Side-chain changes in a nanobody designed against a mycobacterial DNA-binding protein

The target is a DNA-binding protein from Mycobacterium, or possibly one domain of it: MVAVLREVTAAPFANVRVDPAVTMSLLQRAAKDQATLVISYLDAAGVATQRVVAPITLRGGQLVAFDSSSGRLRDFAIHRITSVVSAHDR

The starting nanobody, numbered sequentially along its chain, is: QVQLQESGGGLVQAGDSLRLSCTTSGSISSISEIGWFRQAPGEEREFGASISRGGDAGYADSVKGRFTISRDNAKNTVYLQMNSLKAEDTAVYYCAAFVIDRLDGGTYTYYWGQGTQVTVSS

Backbone model:
Amino acid sequence: MVAVLREVTAAPFANVRVDPAVTMSLLQRAAKDQATLVISYLDAAGVATQRVVAPITLRGGQLVAFDSSSGRLRDFAIHRITSVVSAHDR
Amino acid sequence: QVQLQESGGGLVQAGDSLRLSCTTSGSISSISEIGWFRQAPGEEREFGASISRGGDAGYADSVKGRFTISRDNAKNTVYLQMNSLKAEDTAVYYCAAFVIDRLDGGTYTYYWGQGTQVTVSS
């Protein structure tokens, strides 16, 4: 079961089930605290990737965050974020 | 440590243009992304525009076609040219600089300016 495997794949980080309200709260807290998160993101083609992001603002179901892989500010559709974990304490 | 100084805000009429400047304390070439966010009273801070070290610009849909972001590396300055201003563009505009610390495991640091008020009257 894919959902079960996702719940156990990030051993060094706190695992967070995807619940839109919980996801929103974690993103808002990270933006306020200038904290870094690891998110799993499902793109429009259905490909899931993990990204290290610094959340900046949330508006209209979108997250604007600084994305480590591109070195750019990117917007992410919050409904496509499939998991959120705290990054290592650094 | 990056310090940011915004300037160029003020009171203008709808349809007018205004140019904001953001000057950095260090070389702008070392900053991964720099851009502008805005906050209207009672609202969350909203992305406006940003520009990468390589010169690639990005814009929120609400300002695309009206705002242009650019950079002058020699002056360590990023500009936001705002054309066709509307009452809904009224906000405090903040400059933000985003820096990657590769030595610290890819940790990100970002800095905010103090903001400059833009008021657009009808």

All structures here are generated by computer, and the effects on binding are predicted from them rather than measured.

Predicted affinity following p.Glu33Asp, in the binder's CDR1, turns out lower. The change keeps the negative charge on a side chain one methylene shorter. Neither the starting design nor this variant docks convincingly, so no particular contact can be blamed, and the start remains the running best.

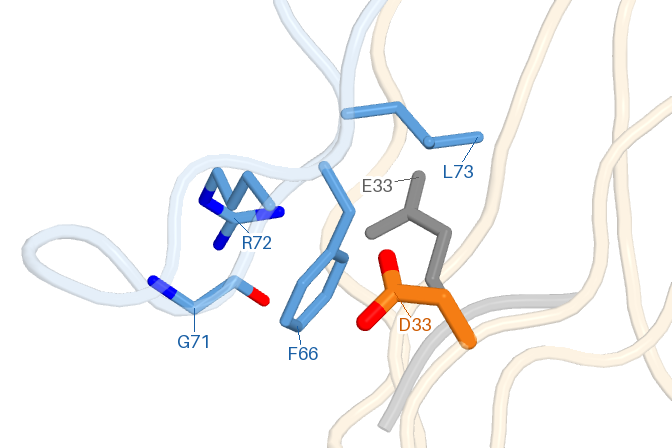
The p.Glu33Asp change is shown with the old side chain in gray, the new one in orange, and target Phe66, Gly71, Arg72 and Leu73 in blue. The close-ups each come from a single predicted structure, whose polar contacts are dashed; the text follows the consensus of the predictions, so the two can differ.

In our computational screen, p.Ser52Arg/p.Tyr108Trp is predicted to weaken binding. It puts a long, positive side chain in CDR2 and a larger ring in CDR3. With no reliable placement before or after, we cannot tell which change is responsible.

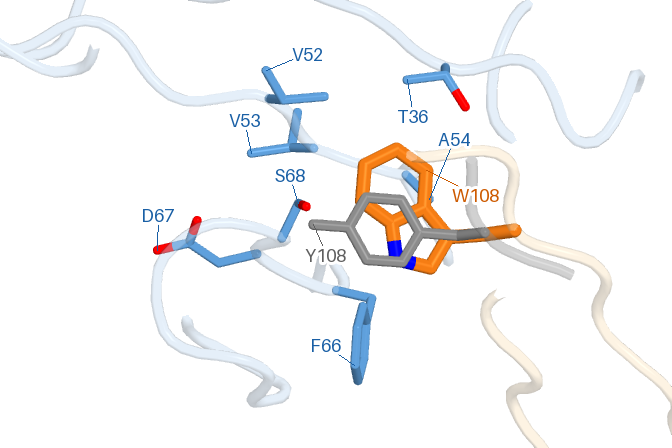
The p.Tyr108Trp change appears with target Thr36, Val52, Val53, Ala54, Phe66, Asp67 and Ser68.

Against the target, the p.Ser52Thr/p.Gly58Tyr variant is predicted to perform worse than the running best. Both changes add bulk to CDR2, and replacing glycine also restricts the backbone. The docking stays uncertain and offers no explanation.

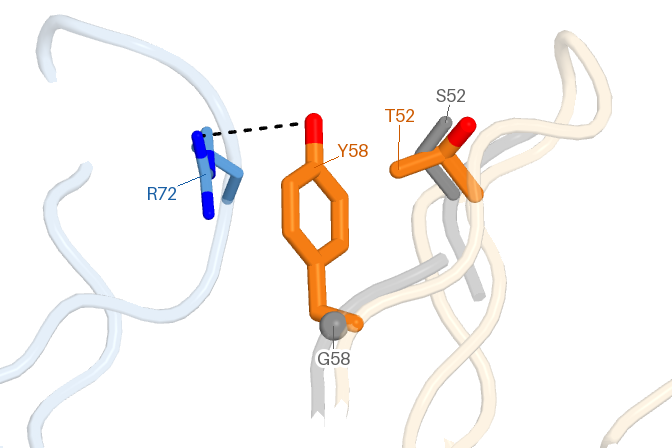
The p.Ser52Thr/p.Gly58Tyr pair is drawn with target Arg72.

Computed affinity after p.Ser50Tyr comes out lower. A small polar residue in CDR2 becomes a large aromatic one, but again there is no trustworthy interface to interpret.

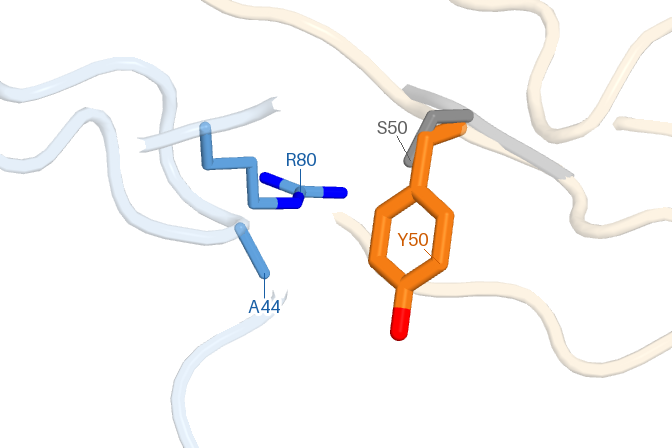
The p.Ser50Tyr change is shown with target Ala44 and Arg80, the old binder overlaid on the new pose.

The CDR3 change p.Phe98Leu is predicted to weaken binding. Leucine keeps the position hydrophobic while giving up the flat ring. Neither design settles on the target clearly enough to show why that matters, and we keep the starting sequence.

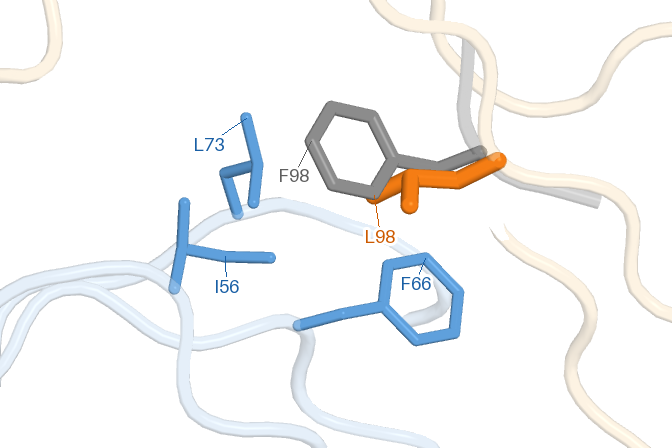
The p.Phe98Leu change appears with target Ile56, Phe66 and Leu73.

The p.Asp56Gly/p.Ile100Leu variant performs about on par with the running best in the predictions. It does adopt a definite pose, in which the backbone of Gly56 in CDR2 hydrogen-bonds to target Arg72, while Leu100 in CDR3 makes no consistent contact. A clearer pose brings no clear advantage here, and neither change is kept.

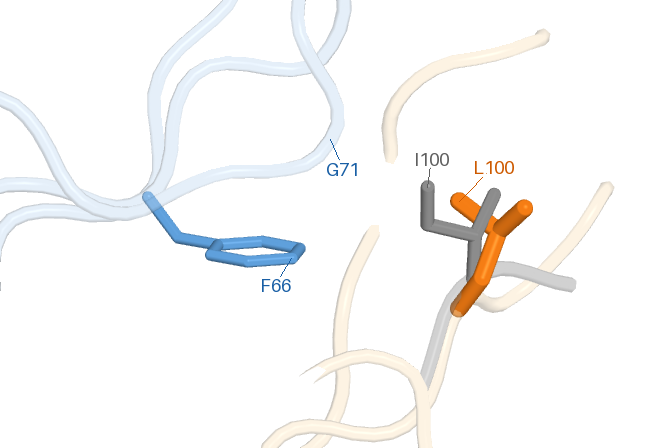
The p.Ile100Leu change is drawn with target Phe66 and Gly71.

Predicted affinity following p.Ala57Thr, in CDR2, turns out higher, and this variant becomes the running best. Unlike the start, it has a well-defined position on the target, yet Thr57 only grazes target Arg72. Direct contact hardly explains the gain. The branched threonine may instead favor a loop shape that helps neighboring residues engage.

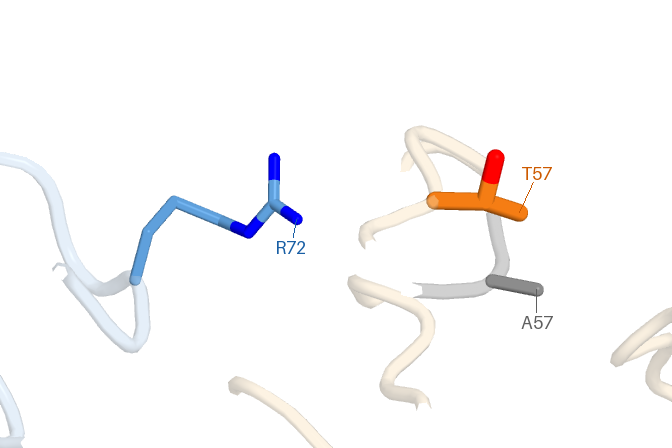
The p.Ala57Thr change is shown with target Arg72.

In the screen, p.Glu33Ile/p.Ile100Asn is predicted to weaken binding greatly. In the running best, binder Glu33 lies against target Arg72 and Leu73, forming a salt bridge with the arginine and a hydrogen bond to the leucine backbone. Binder Ile100 rests on target Phe66. The variant removes the charge from the first site, makes the second polar, and no longer docks reliably. Either mismatch could account for the loss.

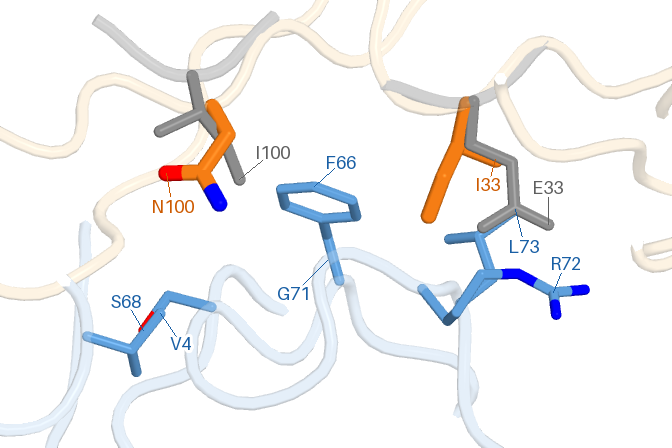
The p.Glu33Ile/p.Ile100Asn variant is overlaid on the earlier pose, with target residues including Phe66, Ser68, Arg72 and Leu73.

Against the target, p.Thr57Trp/p.Gly58Glu is expected to perform about as well as the running best. Both CDR2 positions only brush target Arg72, before and after. An indole could in principle stack on arginine and a glutamate could pair with it, but neither interaction appears. This edge of the interface seems tolerant, and binder Thr57 and Gly58 stay.

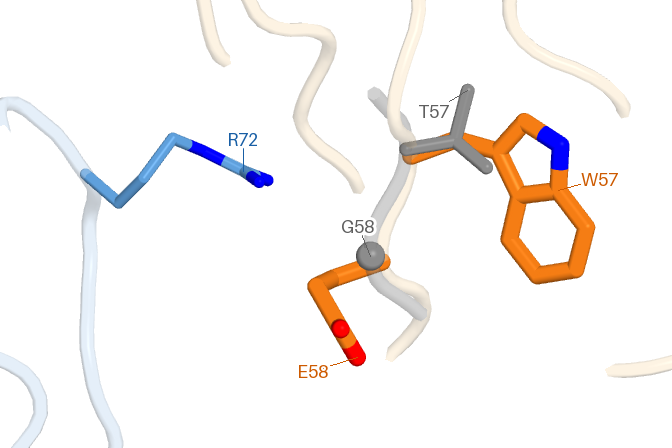
The p.Thr57Trp/p.Gly58Glu pair appears with target Arg72.

Modelled affinity after p.Glu33Leu/p.Ser52Trp is far lower. Binder Glu33 and Ser52 both sit against target Arg72, and with the two replaced the defined pose disappears. Leucine cannot supply the glutamate's salt bridge or its hydrogen bond to target Leu73, and tryptophan may crowd the arginine. The two effects cannot be separated here.

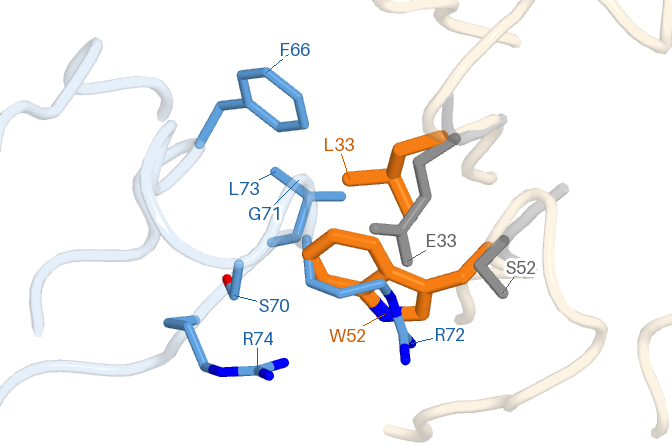
The p.Glu33Leu/p.Ser52Trp variant is overlaid on the earlier pose, with target Phe66 and Ser70 through Arg74.

The CDR3 change p.Tyr108Ile is predicted to strengthen binding greatly, and it joins Thr57 in the running best. The tyrosine contacts target Thr36, Val52, Val53, Ala54, Phe66 and Ser68, with hydrogen bonds to the backbone of Val53 and Ala54. Isoleucine gives up those bonds and the packing against Thr36 but keeps the rest. Meanwhile, binder Ile100 reaches target Ser68, and binder Tyr110 gains a hydrogen bond to the backbone of target Pro55. A compact aliphatic residue probably suits this largely nonpolar patch and lets the loop seat better, outweighing the lost bonds.

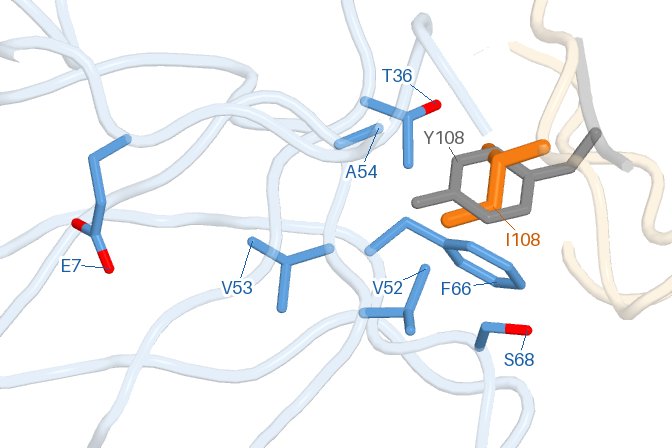
The p.Tyr108Ile change is drawn with target residues including Thr36, Val52, Val53, Ala54, Phe66 and Ser68.

The p.Glu33Gln variant performs worse than the running best in the predictions. Glutamine still lies against target Arg72 and Leu73, keeps the hydrogen bond to the Leu73 backbone and touches Phe66, but the salt bridge is gone. Binder Asp56 now packs and pairs with target Arg72 in place of its backbone hydrogen bond, apparently without making up the difference. Since glutamine is so close to glutamate in shape, this points to the charge, and the earlier aspartate result suggests that reach matters too.

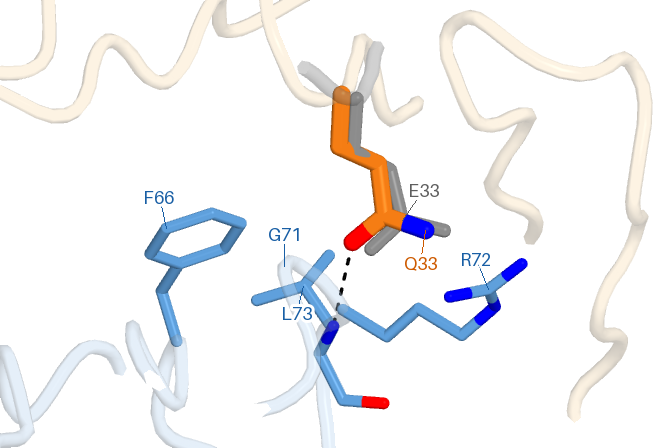
The p.Glu33Gln change is shown with target Phe66, Gly71, Arg72 and Leu73.

Computed affinity following p.Ile100Met turns out lower. Both side chains contact target Phe66 and Ser68, so the contacts alone do not explain it. The more flexible methionine may fit less snugly or cost more to hold still than the beta-branched isoleucine.

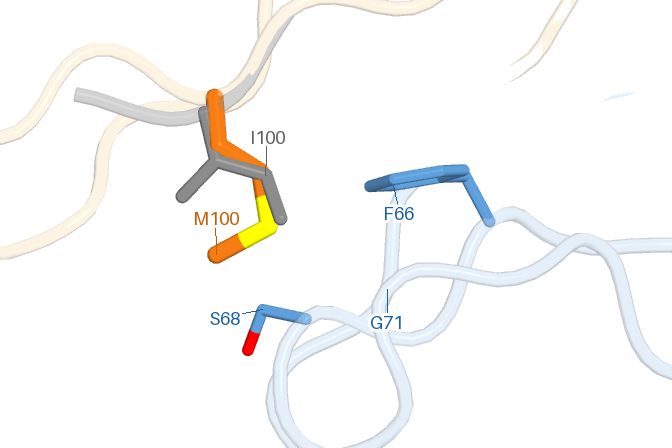
The p.Ile100Met change appears with target Phe66, Ser68 and Gly71.

Made on the present running best, p.Phe98Leu is predicted to weaken binding sharply. This time we can see binder Phe98 nestled against a hydrophobic cluster of target Ile56, Phe66 and Leu73. With leucine there, the nanobody has no dependable placement. The smaller side chain probably cannot span all three residues as the ring does.

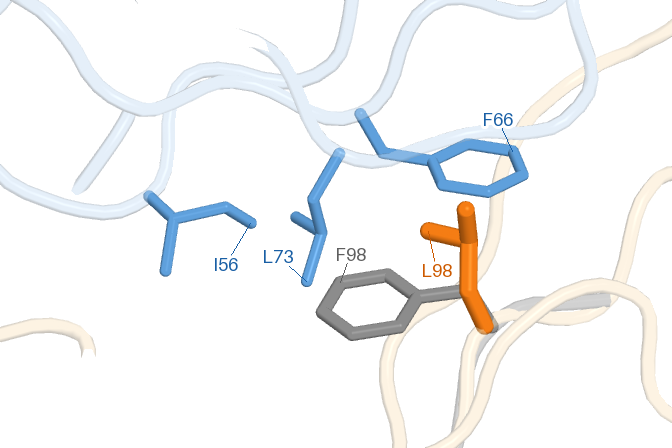
The p.Phe98Leu variant is overlaid on the earlier pose, with target Ile56, Phe66 and Leu73.

Against the target, p.Phe98Ile/p.Ile100Val is predicted to perform far worse than the running best. Binder Ile98 keeps target Phe66 and Leu73 but loses Ile56, and binder Val100 keeps target Phe66 but loses Ser68. Further away, binder Phe47 parts from target Leu73, and binder Ile108 from target Val52 and Val53. New contacts from binder Arg45 to target Thr57 and from binder Tyr110 to the backbone of target Ala31 do not compensate. Trimming both CDR3 residues seems to loosen the whole hydrophobic interface, though the share of each is unknown.

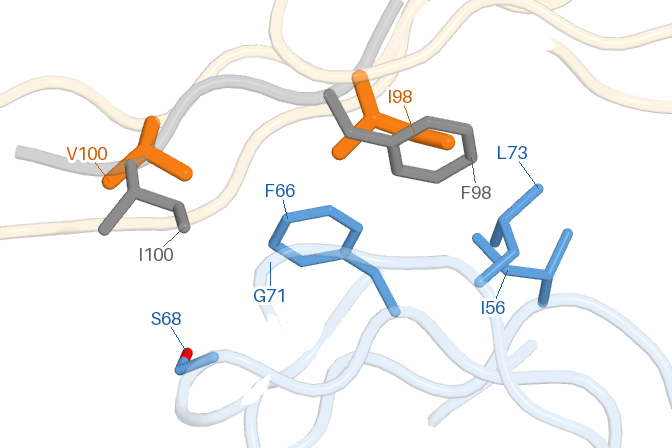
The p.Phe98Ile/p.Ile100Val pair is drawn with target Ile56, Phe66, Ser68, Gly71 and Leu73.

Predicted affinity after p.Ser32Asn/p.Val99Leu comes out higher, and both changes are kept. In CDR1, Ser32 rests against target Phe66, whereas Asn32 only skims target Phe66 and Gly71. Position 99 in CDR3 makes no persistent target contact as either valine or leucine, and binder Ile108 loses its contact with target Val52. None of this explains the gain, which may come from either change altering how the loops support each other.

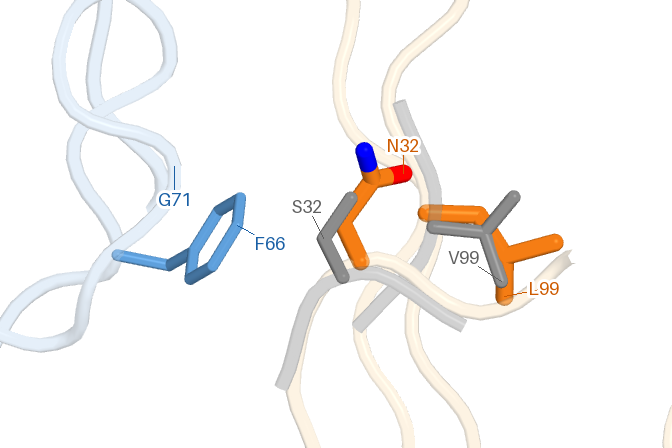
The p.Ser32Asn/p.Val99Leu pair is shown with target Phe66 and Gly71.

The best design overall carries p.Ser32Asn/p.Ala57Thr/p.Val99Leu/p.Tyr108Ile, has a confidently modelled interface, and is predicted to bind far better than the start: QVQLQESGGGLVQAGDSLRLSCTTSGSISSINEIGWFRQAPGEEREFGASISRGGDTGYADSVKGRFTISRDNAKNTVYLQMNSLKAEDTAVYYCAAFLIDRLDGGTITYYWGQGTQVTVSS

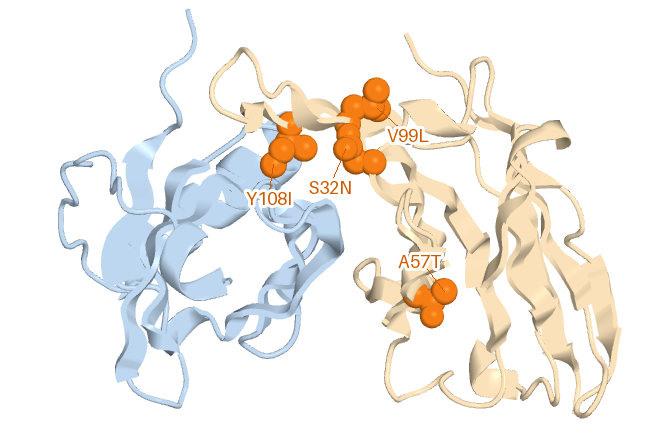
The whole final complex is shown with the target in pale blue, the binder in pale orange, and side chains that differ from the start as orange spheres.

The predictions favor a binder that covers the target's hydrophobic strand surface and meets target Arg72 with a negative charge. On the binder, that means an aromatic Phe98 across target Ile56, Phe66 and Leu73, and a full-length acidic Glu33 that reaches both target Arg72 and the Leu73 backbone. Branched hydrophobic residues complete the patch, with binder Ile100 on target Phe66 and Ser68, and binder Ile108 on those two as well as target Val53 and Ala54.

Around this center, binder Tyr110 and framework Phe37, Phe47 and Trp112 add aromatic packing, while binder Glu46 and Asp104 form salt bridges with target Arg59 and Arg90, respectively. No variant tests these positions. The predictions also favor binder Thr57 and the Asn32/Leu99 pair, although they have little or no contact with the target.

The changes to avoid in the binder are shortening or neutralizing Glu33, replacing the Phe98 ring with an aliphatic side chain, and putting methionine at position 100. Extra bulk at positions 50 and 52 also looks unfavorable, but on weaker evidence, since the first is tested only without a reliable pose and the second only alongside other changes.